The target is a carrier domain-containing protein from Amycolatopsis pithecellobii.

Target sequence: MVNQTKQISEADAIRSWLRQQISQHTDRSLDLLENDVPLSSYGMDSISAISLAVEIEERYGLELDTDTLWEYRTIDRLVQLLTTLTPA

Starting antibody Fv, numbered sequentially along each chain: VH: EVQLVQSGAEVKKPGSSVKVSCKASGYNITTNAMHWVRQAPGQSLEWIGYIHPYLGKIDYNQKFKNRATLTVDNPTNTAYMELSSLRSEDTAFYYCVNKRYSNYYWGQGTLVTVSS VL: DIQLTQSPSTLSASVGDRVTITCRASESPPDDGFSLDTWFQQKPGKAPKLLMYATSVLASGVPSRFSGSGSGTEFTLTISSLQPDDFATYYCQQSYGFRYSFGQGTKVEVK

Backbone model:
Amino acid sequence: MVNQTKQISEADAIRSWLRQQISQHTDRSLDLLENDVPLSSYGMDSISAISLAVEIEERYGLELDTDTLWEYRTIDRLVQLLTTLTPA
Amino acid sequence: EVQLVQSGAEVKKPGSSVKVSCKASGYNITTNAMHWVRQAPGQSLEWIGYIHPYLGKIDYNQKFKNRATLTVDNPTNTAYMELSSLRSEDTAFYYCVNKRYSNYYWGQGTLVTVSS
Amino acid sequence: DIQLTQSPSTLSASVGDRVTITCRASESPPDDGFSLDTWFQQKPGKAPKLLMYATSVLASGVPSRFSGSGSGTEFTLTISSLQPDDFATYYCQQSYGFRYSFGQGTKVEVK
């Protein structure tokens, strides 16, 4: 009952927040951000990736680095990662 | 402040194994990747591999894939690197390395000497 | 794995000299991800010290005489006016995902 509904709601909140941060870092409108496209394709560089990692730590208390962002380099993969690591 | 403290120097015979420990303080070791790097005296830095406990990811430099084993003991906040089938060429300083964002935190190094 | 080759391997220099060290990768990291081009300084008996990251960004406390540039498969470290504290060995490093590659090192020694 609770687990699946809570997971979907948390994933939606994380996705919405991530899309806003990426929109700001890439100067792209939200409707142009594809959930399955690598962030580097939007011109996001290593310095912006470091900034995003800091924002994630401030928002969710999860320490990520650019190596992790390389492995989880799309919005979809990052939502999956943060949903898994964020406490219920 | 992140601090990595490694076990003491070891002298080993060829064909044996060594297990180097790296105890972290200042953060939870399981939430980040721990890397291992070695340096033979007077030689270059050489990446051995990494382990990321939370992500369940582990990988090795192909040179070490059949001889190196990386583990983490969560209760003691300690990472381990085991190298088997030791040769004289494995004589080196072994470092644990943690990367946080762009910052690198190195252990003090563990000298492993392999001699008959 | 990507191989990094530094040039020169050894460099003799005097205080005040301009020093340039080059690092060349065997291939570019995949464009669909992030990578960091990094420089370390190492003195005898010590672990490497972070000098520069993201190709050109100085680590905290590193003097402005250090600079970096590069793109593609090549990046450089420059010391505009060598100081006595700068005699050391320098390593380039590249990270991509969780994998690291190190250059073979460049020893900068007093002449």
């Amino acid at each position: 009952m609770v687990n699946q509904t809570k997971q979907i709601s948390e994933a939606d909140a994380i996705r919405s927040w991530l899309r806003q941060q990426i929109s700001q870092h890439t100067d792209r409108s939200l409707d142009l951000l594809e959930n399955d496209v690598p962030l580097s394709s939007y011109g996001m560089d290593s310095i912006s990736a470091i900034s995003l990692a800091v924002e994630i730590e401030e928002r969710y208390g999860l320490e990520l680095d650019t190596d992790t962002l390389w492995e989880y380099r799309t919005i979809d993969r990052l939502v999956q990662l943060l949903t898994t690591l964020t406490p219920a | 402040e992140v601090q990595l403290v490694q076990s003491g120097a070891e002298v080993k015979k060829p064909g044996s194994s060594v297990k180097v420990s790296c105890k972290a303080s200042g953060y939870n070791i399981t939430t980040n990747a721990m890397h291992w790097v070695r340096q033979a005296p007077g030689q270059s830095l050489e990446w051995i591999g990494y382990i990321h406990p939370y992500l369940g990811k582990i990988d090795y430099n192909q040179k070490f894939k059949n001889r190196a084993t990386l583990t983490v003991d969560n209760p003691t906040n300690t990472a381990y690197m085991e190298l088997s089938s030791l040769r004289s060429e494995d004589t080196a300083f072994y470092y644990c390395v943690n990367k946080r964002y762009s910052n690198y935190y190195w252990g003090q190094g563990t000298l492993v000497t392999v001699s008959s | 794995d990507i191989q990094l080759t530094q040039s020169p391997s050894t460099l003799s220099a005097s205080v005040g000299d301009r020093v340039t060290i080059t690092c060349r990768a065997s291939e570019s990291p995949p464009d669909d991800g992030f990578s960091l081009d990094t420089w370390f300084q190492q003195k005898p008996g010590k672990a490497p010290k972070l000098l520069m990251y993201a190709t050109s960004v100085l680590a905290s406390g590193v003097p402005s005489r250090f600079s970096g540039s590069g793109s593609g498969t090549e990046f450089t470290l420059t010391i505009s006016s060598l100081q006595p504290d700068d005699f050391a060995t320098y390593y380039c490093q590249q990270s991509y995902g969780f994998r690291y590659s190190f250059g073979q090192g460049t020893k900068v020694e007093v002449k």

The structures and binding effects described here, however plausible, are computed rather than measured.

The first mutant is light-chain P30G, at a proline with no steady contact with the target. Bearing this substitution, the binder is predicted to bind about as strongly, so the starting design remains the running best. Glycine finds no partner either, which suggests the proline ring matters little here.

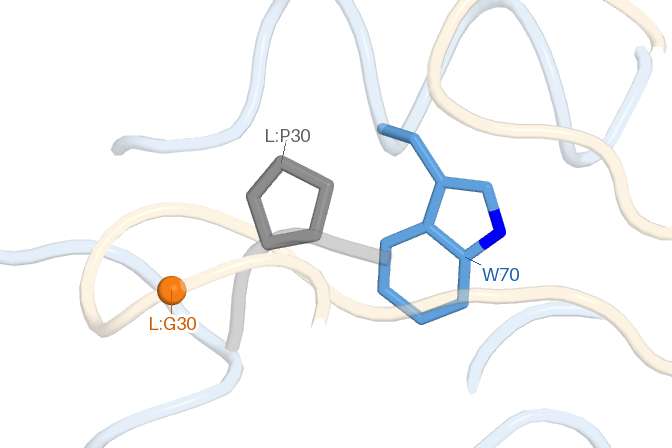
Light-chain P30G near target Trp70, with the old side chain gray, the new one orange and the target blue. Each close-up shows one of several predicted models, with close polar atoms joined by dashes; only those that persist from model to model count as bonds in the text.

Next, heavy-chain L55K is paired with light-chain F34Y. The leucine rests on target Tyr72 and Leu81, and the phenylalanine lies among target Leu39, Met44, Asp45, Ala49 and Trp70. Predicted affinity worsens sharply, and both are dropped. The complex cannot be modelled reliably, so there are no new contacts to read. Adding polarity to either largely hydrophobic patch could be responsible.

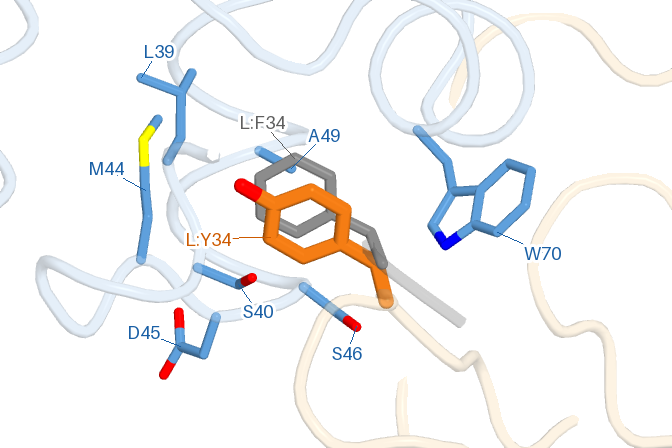
Light-chain F34Y with target Leu39, Met44, Asp45, Ala49 and Trp70.

Light-chain P30M and Y96E replace two residues without a steady hold on the target. Introduced into this binder, they are roughly neutral for predicted binding and are not kept. The methionine stays free, and the glutamate reaches target Trp70 to no evident benefit.

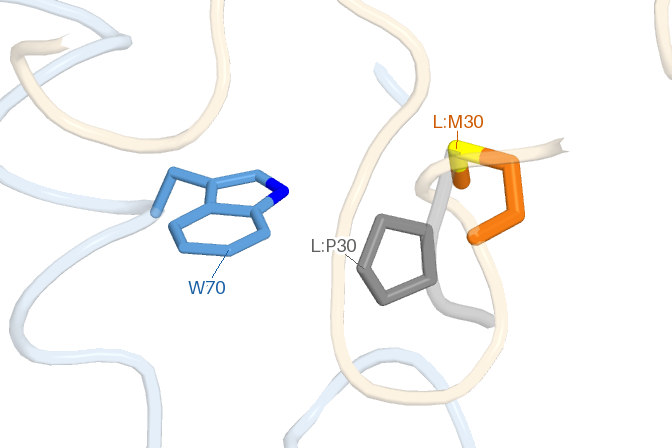
Light-chain P30M near target Trp70.

Heavy-chain Y54Q comes with light-chain D32Y. The original tyrosine leans on target Leu85, while the aspartate touches target Pro38 and holds target Arg73 by a salt bridge and a backbone hydrogen bond. The pair gives an improved computed affinity and becomes the running best. Glutamine keeps the Leu85 contact, and the new tyrosine has no steady partner. Its light-chain neighbours engage instead: Asp31 takes over the bridge to Arg73, and the backbones of Pro30 and Gly33 bond to target Trp70 and Ser46, respectively. A resettled CDR-L1 may explain the gain, though neither mutation is tested alone.

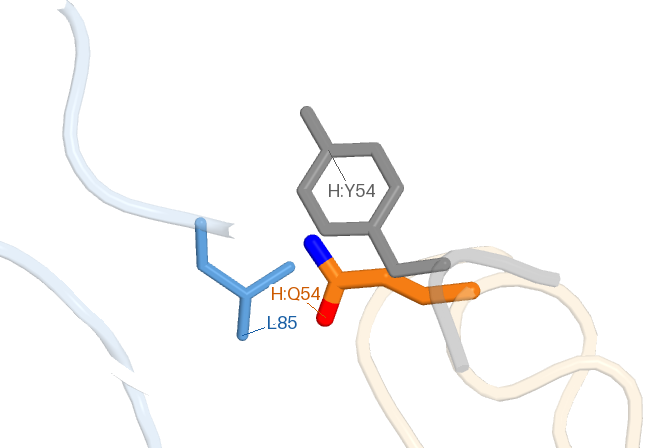
Heavy-chain Y54Q beside target Leu85.

Light-chain V57F and F98T alter a valine that grazes target Ile47 and a CDR-L3 phenylalanine lying across target Asp67, Thr68 and Glu71. With these, the binder is expected to bind far less tightly, and both are discarded. The new ring settles on Ile47, but threonine retains only Glu71, so lost coverage of that helix is a plausible cause.

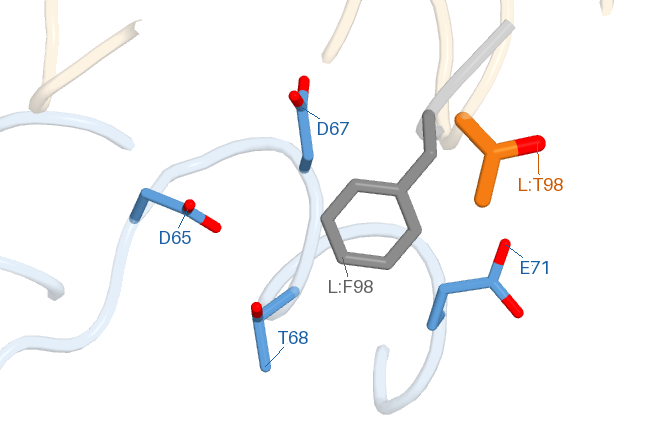
Light-chain F98T with target Asp67, Thr68 and Glu71.

Heavy-chain L55E changes the CDR-H2 leucine, which now rests on target Tyr72. Bearing it, the binder is modelled to bind much less strongly, so leucine stays. Glutamate still reaches Tyr72, but its charge is probably costly to bury against a hydrophobic patch on an already acidic face.

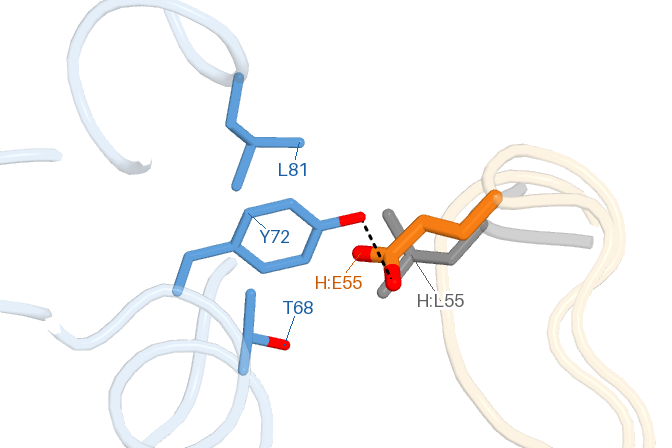
Heavy-chain L55E with target Thr68, Tyr72 and Leu81.

Light-chain F98L, on its own, removes the ring spanning target Asp67, Thr68 and Glu71. Predicted affinity worsens, and the mutation is dropped. Leucine touches Asp67 and makes a backbone hydrogen bond to Glu71 but loses Thr68. Hydrophobicity alone seems insufficient where a broad, flat ring fits.

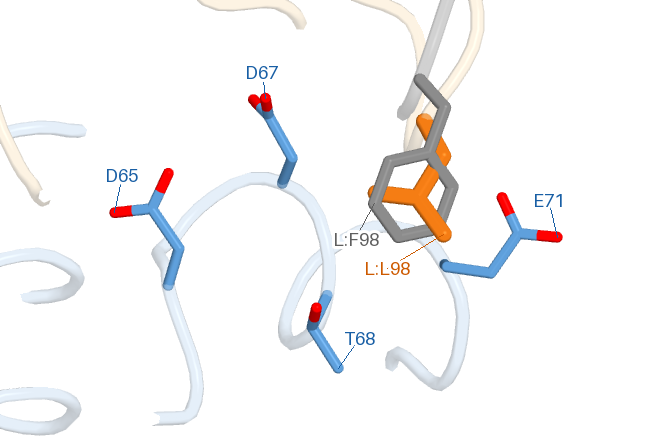
Light-chain F98L with target Asp67, Thr68 and Glu71.

Heavy-chain Y101S is combined with light-chain G97N. The CDR-H3 tyrosine contacts target Ala53, Val54, Glu57 and Glu63 and hydrogen-bonds to Glu57; the glycine skims target Asp67, Trp70 and Glu71. Together they are a large setback for predicted binding, and neither is retained. No dependable binding arrangement emerges. Losing the tyrosine's reach could explain this, as could crowding where the glycine was.

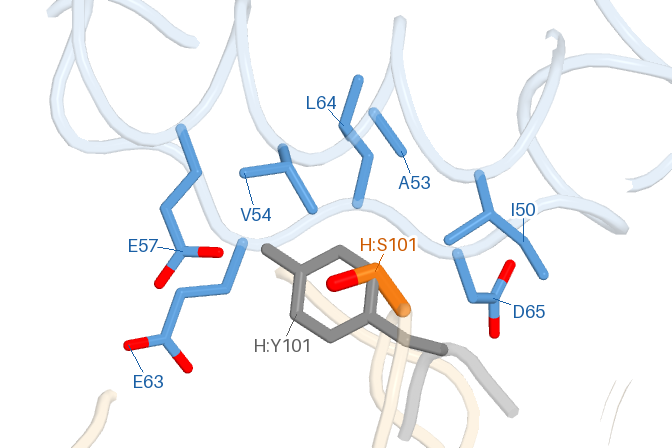
Heavy-chain Y101S with target Ala53, Val54, Glu57 and Glu63.

Light-chain L36E replaces a leucine lying against target Ser46. Computed affinity is essentially conserved, and the running best stands. Glutamate keeps Ser46 and hydrogen-bonds to target Thr66 and Trp70, but sits close to target Asp67. Repulsion there, with the loss of light-chain Pro30's hold on Trp70, may cancel the new bonds.

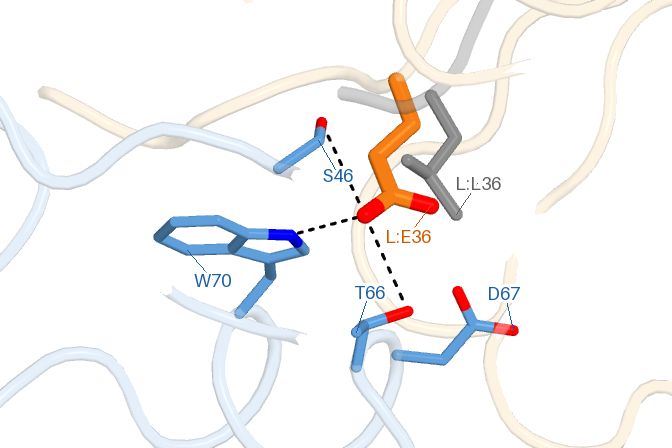
Light-chain L36E with target Ser46, Thr66, Asp67 and Trp70.

Heavy-chain L55F and light-chain S35K change the leucine on target Tyr72 and a serine brushing target Ser46. With both, the binder is expected to bind less tightly, so they are set aside. Phenylalanine spreads over target Leu64, Thr68, Tyr72, Leu81 and Leu85, and lysine makes a backbone hydrogen bond to Ser46. However, light-chain Asp31 lets go of target Ser40 and Arg73, which may outweigh the added packing.

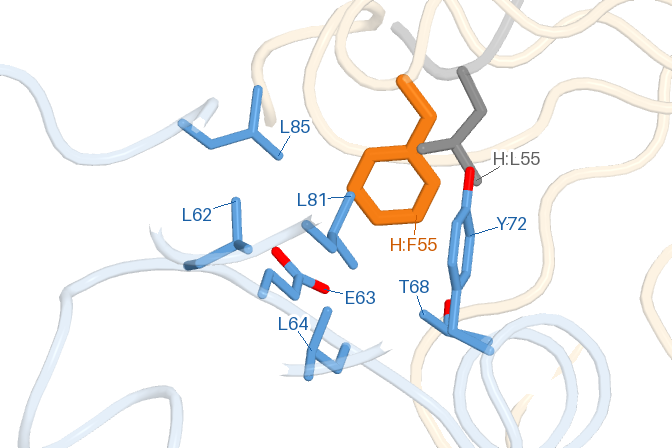
Heavy-chain L55F with target Leu64, Thr68, Tyr72, Leu81 and Leu85.

Heavy-chain L55F returns with heavy-chain Y101V, replacing the leucine on target Tyr72 and the tyrosine on target Ala53, Val54, Glu57 and Glu63. This mutant is predicted to bind far less strongly and is not kept. The phenylalanine again packs broadly, but valine reaches only target Ile50. Losing the tyrosine's packing and its bond to Glu57 is a likely contributor.

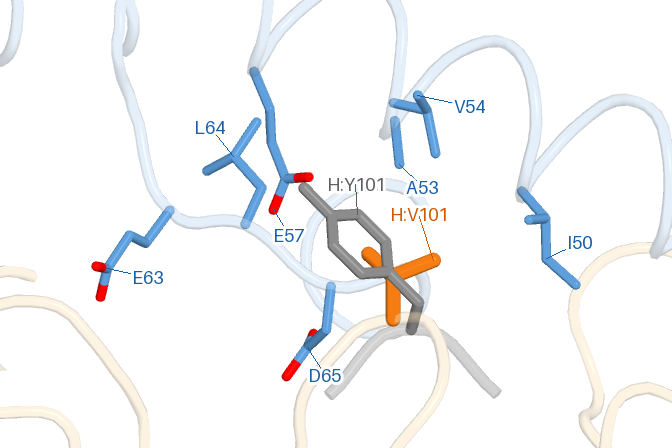
Heavy-chain Y101V with target Ile50, Ala53, Val54 and Glu57.

Heavy-chain N32R accompanies light-chain L36D. The CDR-H1 asparagine hydrogen-bonds to target Glu63, and the leucine sits against target Ser46. Predicted affinity improves, and both mutations enter the running best. Arginine lies along Glu63 and forms a salt bridge with it, as heavy-chain Arg100 gives up its own. The aspartate only grazes Ser46. The new charge pairing is an attractive explanation, but the two effects cannot be separated.

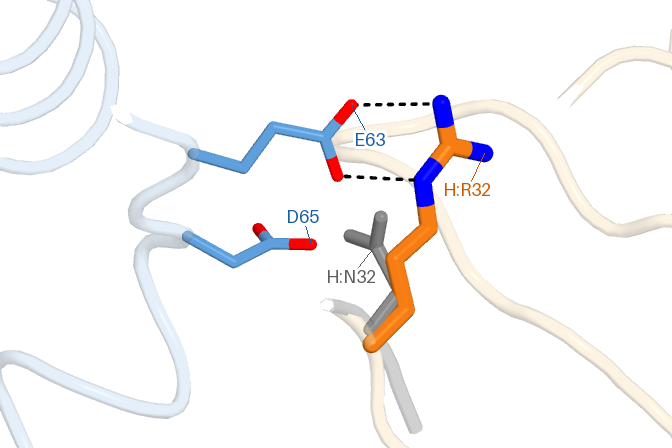
Heavy-chain N32R with target Glu63 and Asp65.

Heavy-chain Y101T is tried with light-chain F98V. The tyrosine now contacts target Ala53, Val54, Glu57, Asp65 and Thr66, and the phenylalanine still covers target Asp67, Thr68 and Glu71. Introduced into this binder, the pair is a setback for modelled binding and is dropped. Threonine touches only target Ile50 and Thr66, valine misses Thr68, and heavy-chain Lys57 loses its salt bridge to target Glu71. Small branched residues apparently cannot stand in for both rings.

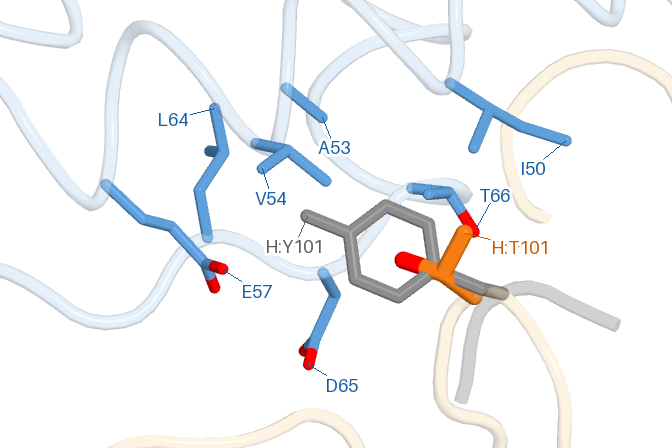
Heavy-chain Y101T with target Ile50, Ala53, Val54, Glu57 and Thr66.

Light-chain A54T and F98N change an alanine at the edge of target Ser46 and Ile47, and the same ring over target Asp67, Thr68 and Glu71. Computed affinity is compromised, so neither is carried forward. Threonine merely brushes Ser46, while asparagine touches Asp67 and hydrogen-bonds to Glu71. Further hydrogen bonds appear nearby, yet they seem not to repay the lost aromatic packing.

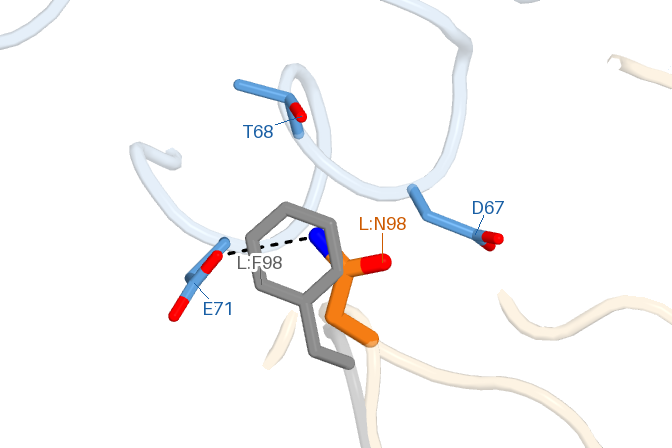
Light-chain F98N with target Asp67, Thr68 and Glu71.

Light-chain V57I enlarges the CDR-L2 valine that just reaches target Ile47. With it, the binder is expected to bind about as tightly, and valine stays. Isoleucine meets Ile47 more fully, but this contact appears to contribute little.

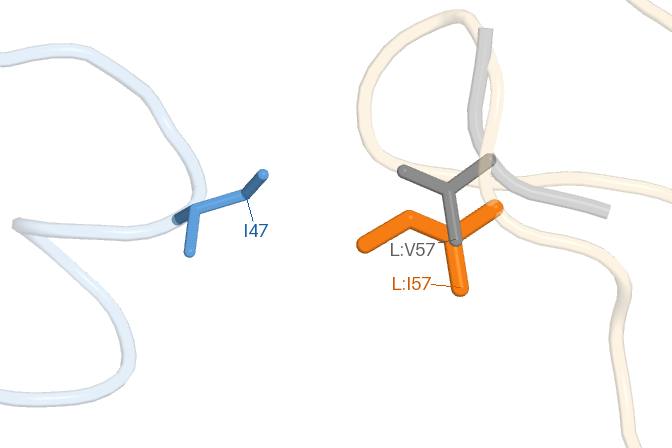
Light-chain V57I beside target Ile47.

Light-chain Y100R replaces a CDR-L3 tyrosine in glancing contact with target Asp67. Bearing this substitution, the binder is predicted to bind more strongly and becomes the running best. Arginine forms a salt bridge with Asp67, and heavy-chain Lys99 gains one with target Asp65. Here a single mutation earns the credit, probably because its positive charge complements this acidic stretch.

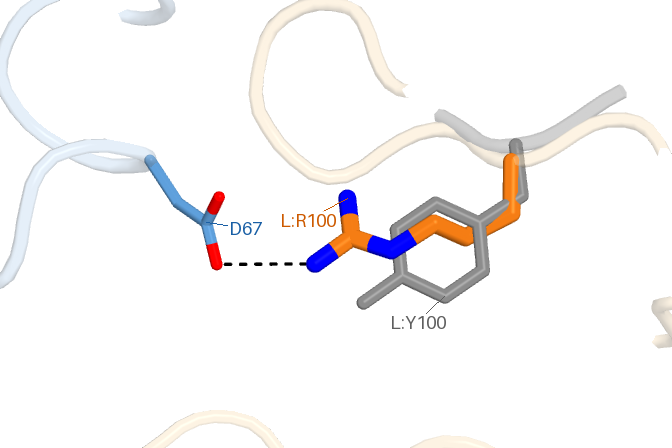
Light-chain Y100R beside target Asp67.

Light-chain G97V and F98Y alter the glycine skimming target Asp67, Trp70 and Glu71, and the phenylalanine on target Asp67, Thr68 and Glu71. Predicted affinity worsens, and the running best is unchanged. Valine presses against Trp70 and Glu71, while tyrosine trades packing on Thr68 for a hydrogen bond. The added bulk may shift the binder, since the heavy chain loses some packing on target Glu63 and Leu81.

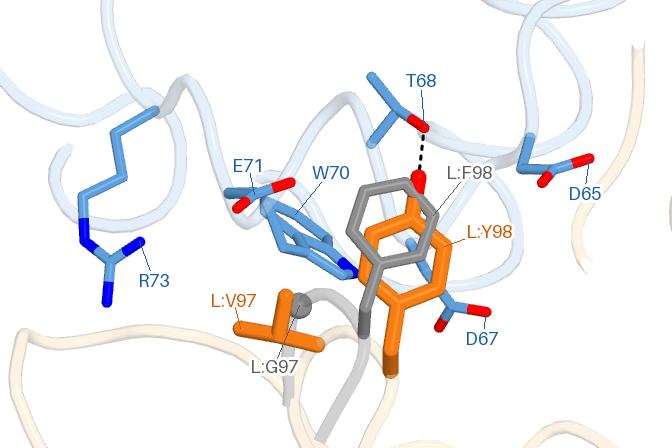
Light-chain G97V and F98Y with target Asp67, Thr68, Trp70 and Glu71.

The best design overall carries heavy-chain N32R and Y54Q with light-chain D32Y, L36D and Y100R. It is predicted to bind far better than the start, with a confidently modelled interface.

Final sequence: VH: EVQLVQSGAEVKKPGSSVKVSCKASGYNITTRAMHWVRQAPGQSLEWIGYIHPQLGKIDYNQKFKNRATLTVDNPTNTAYMELSSLRSEDTAFYYCVNKRYSNYYWGQGTLVTVSS VL: DIQLTQSPSTLSASVGDRVTITCRASESPPDYGFSDDTWFQQKPGKAPKLLMYATSVLASGVPSRFSGSGSGTEFTLTISSLQPDDFATYYCQQSYGFRRSFGQGTKVEVK

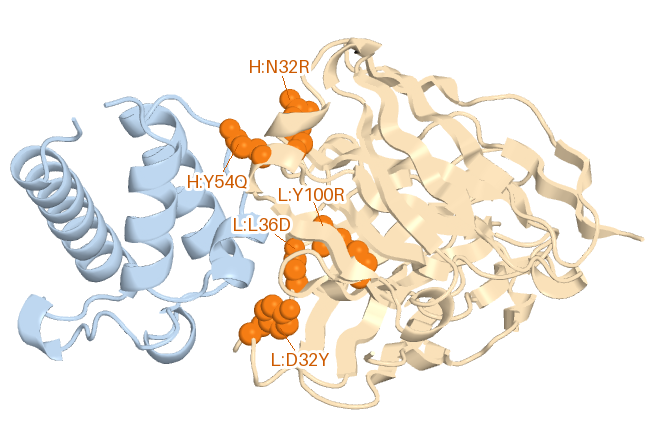
The final complex, with the target pale blue, the binder pale orange and side chains that differ from the start as orange spheres.

Against this target, the predictions favor long, positively charged side chains facing the acidic residues. On the heavy chain, Arg32 pairs with target Glu63, Lys57 with target Glu71, Lys99 with target Asp65 and Asp67, and Arg100 with target Glu57. Light-chain Arg100, also on Asp67, is the one gain shown in isolation.

They also favor keeping the packing residues among those charges. Light-chain position 98 wants phenylalanine, as every replacement loses packing on target Thr68, and heavy-chain position 55 does best with leucine, by target Tyr72 and Leu81. The rings of heavy-chain Tyr101, on the target helix from Ile50 to Glu57, and light-chain Phe34, by target Trp70, also look worth keeping, although that evidence comes only from double mutants. Light-chain positions 30 and 36 appear more tolerant.

The predictions argue against putting charge on the hydrophobic patch, shrinking the central aromatics, or adding packing and hydrogen bonds at the expense of contacts already in place.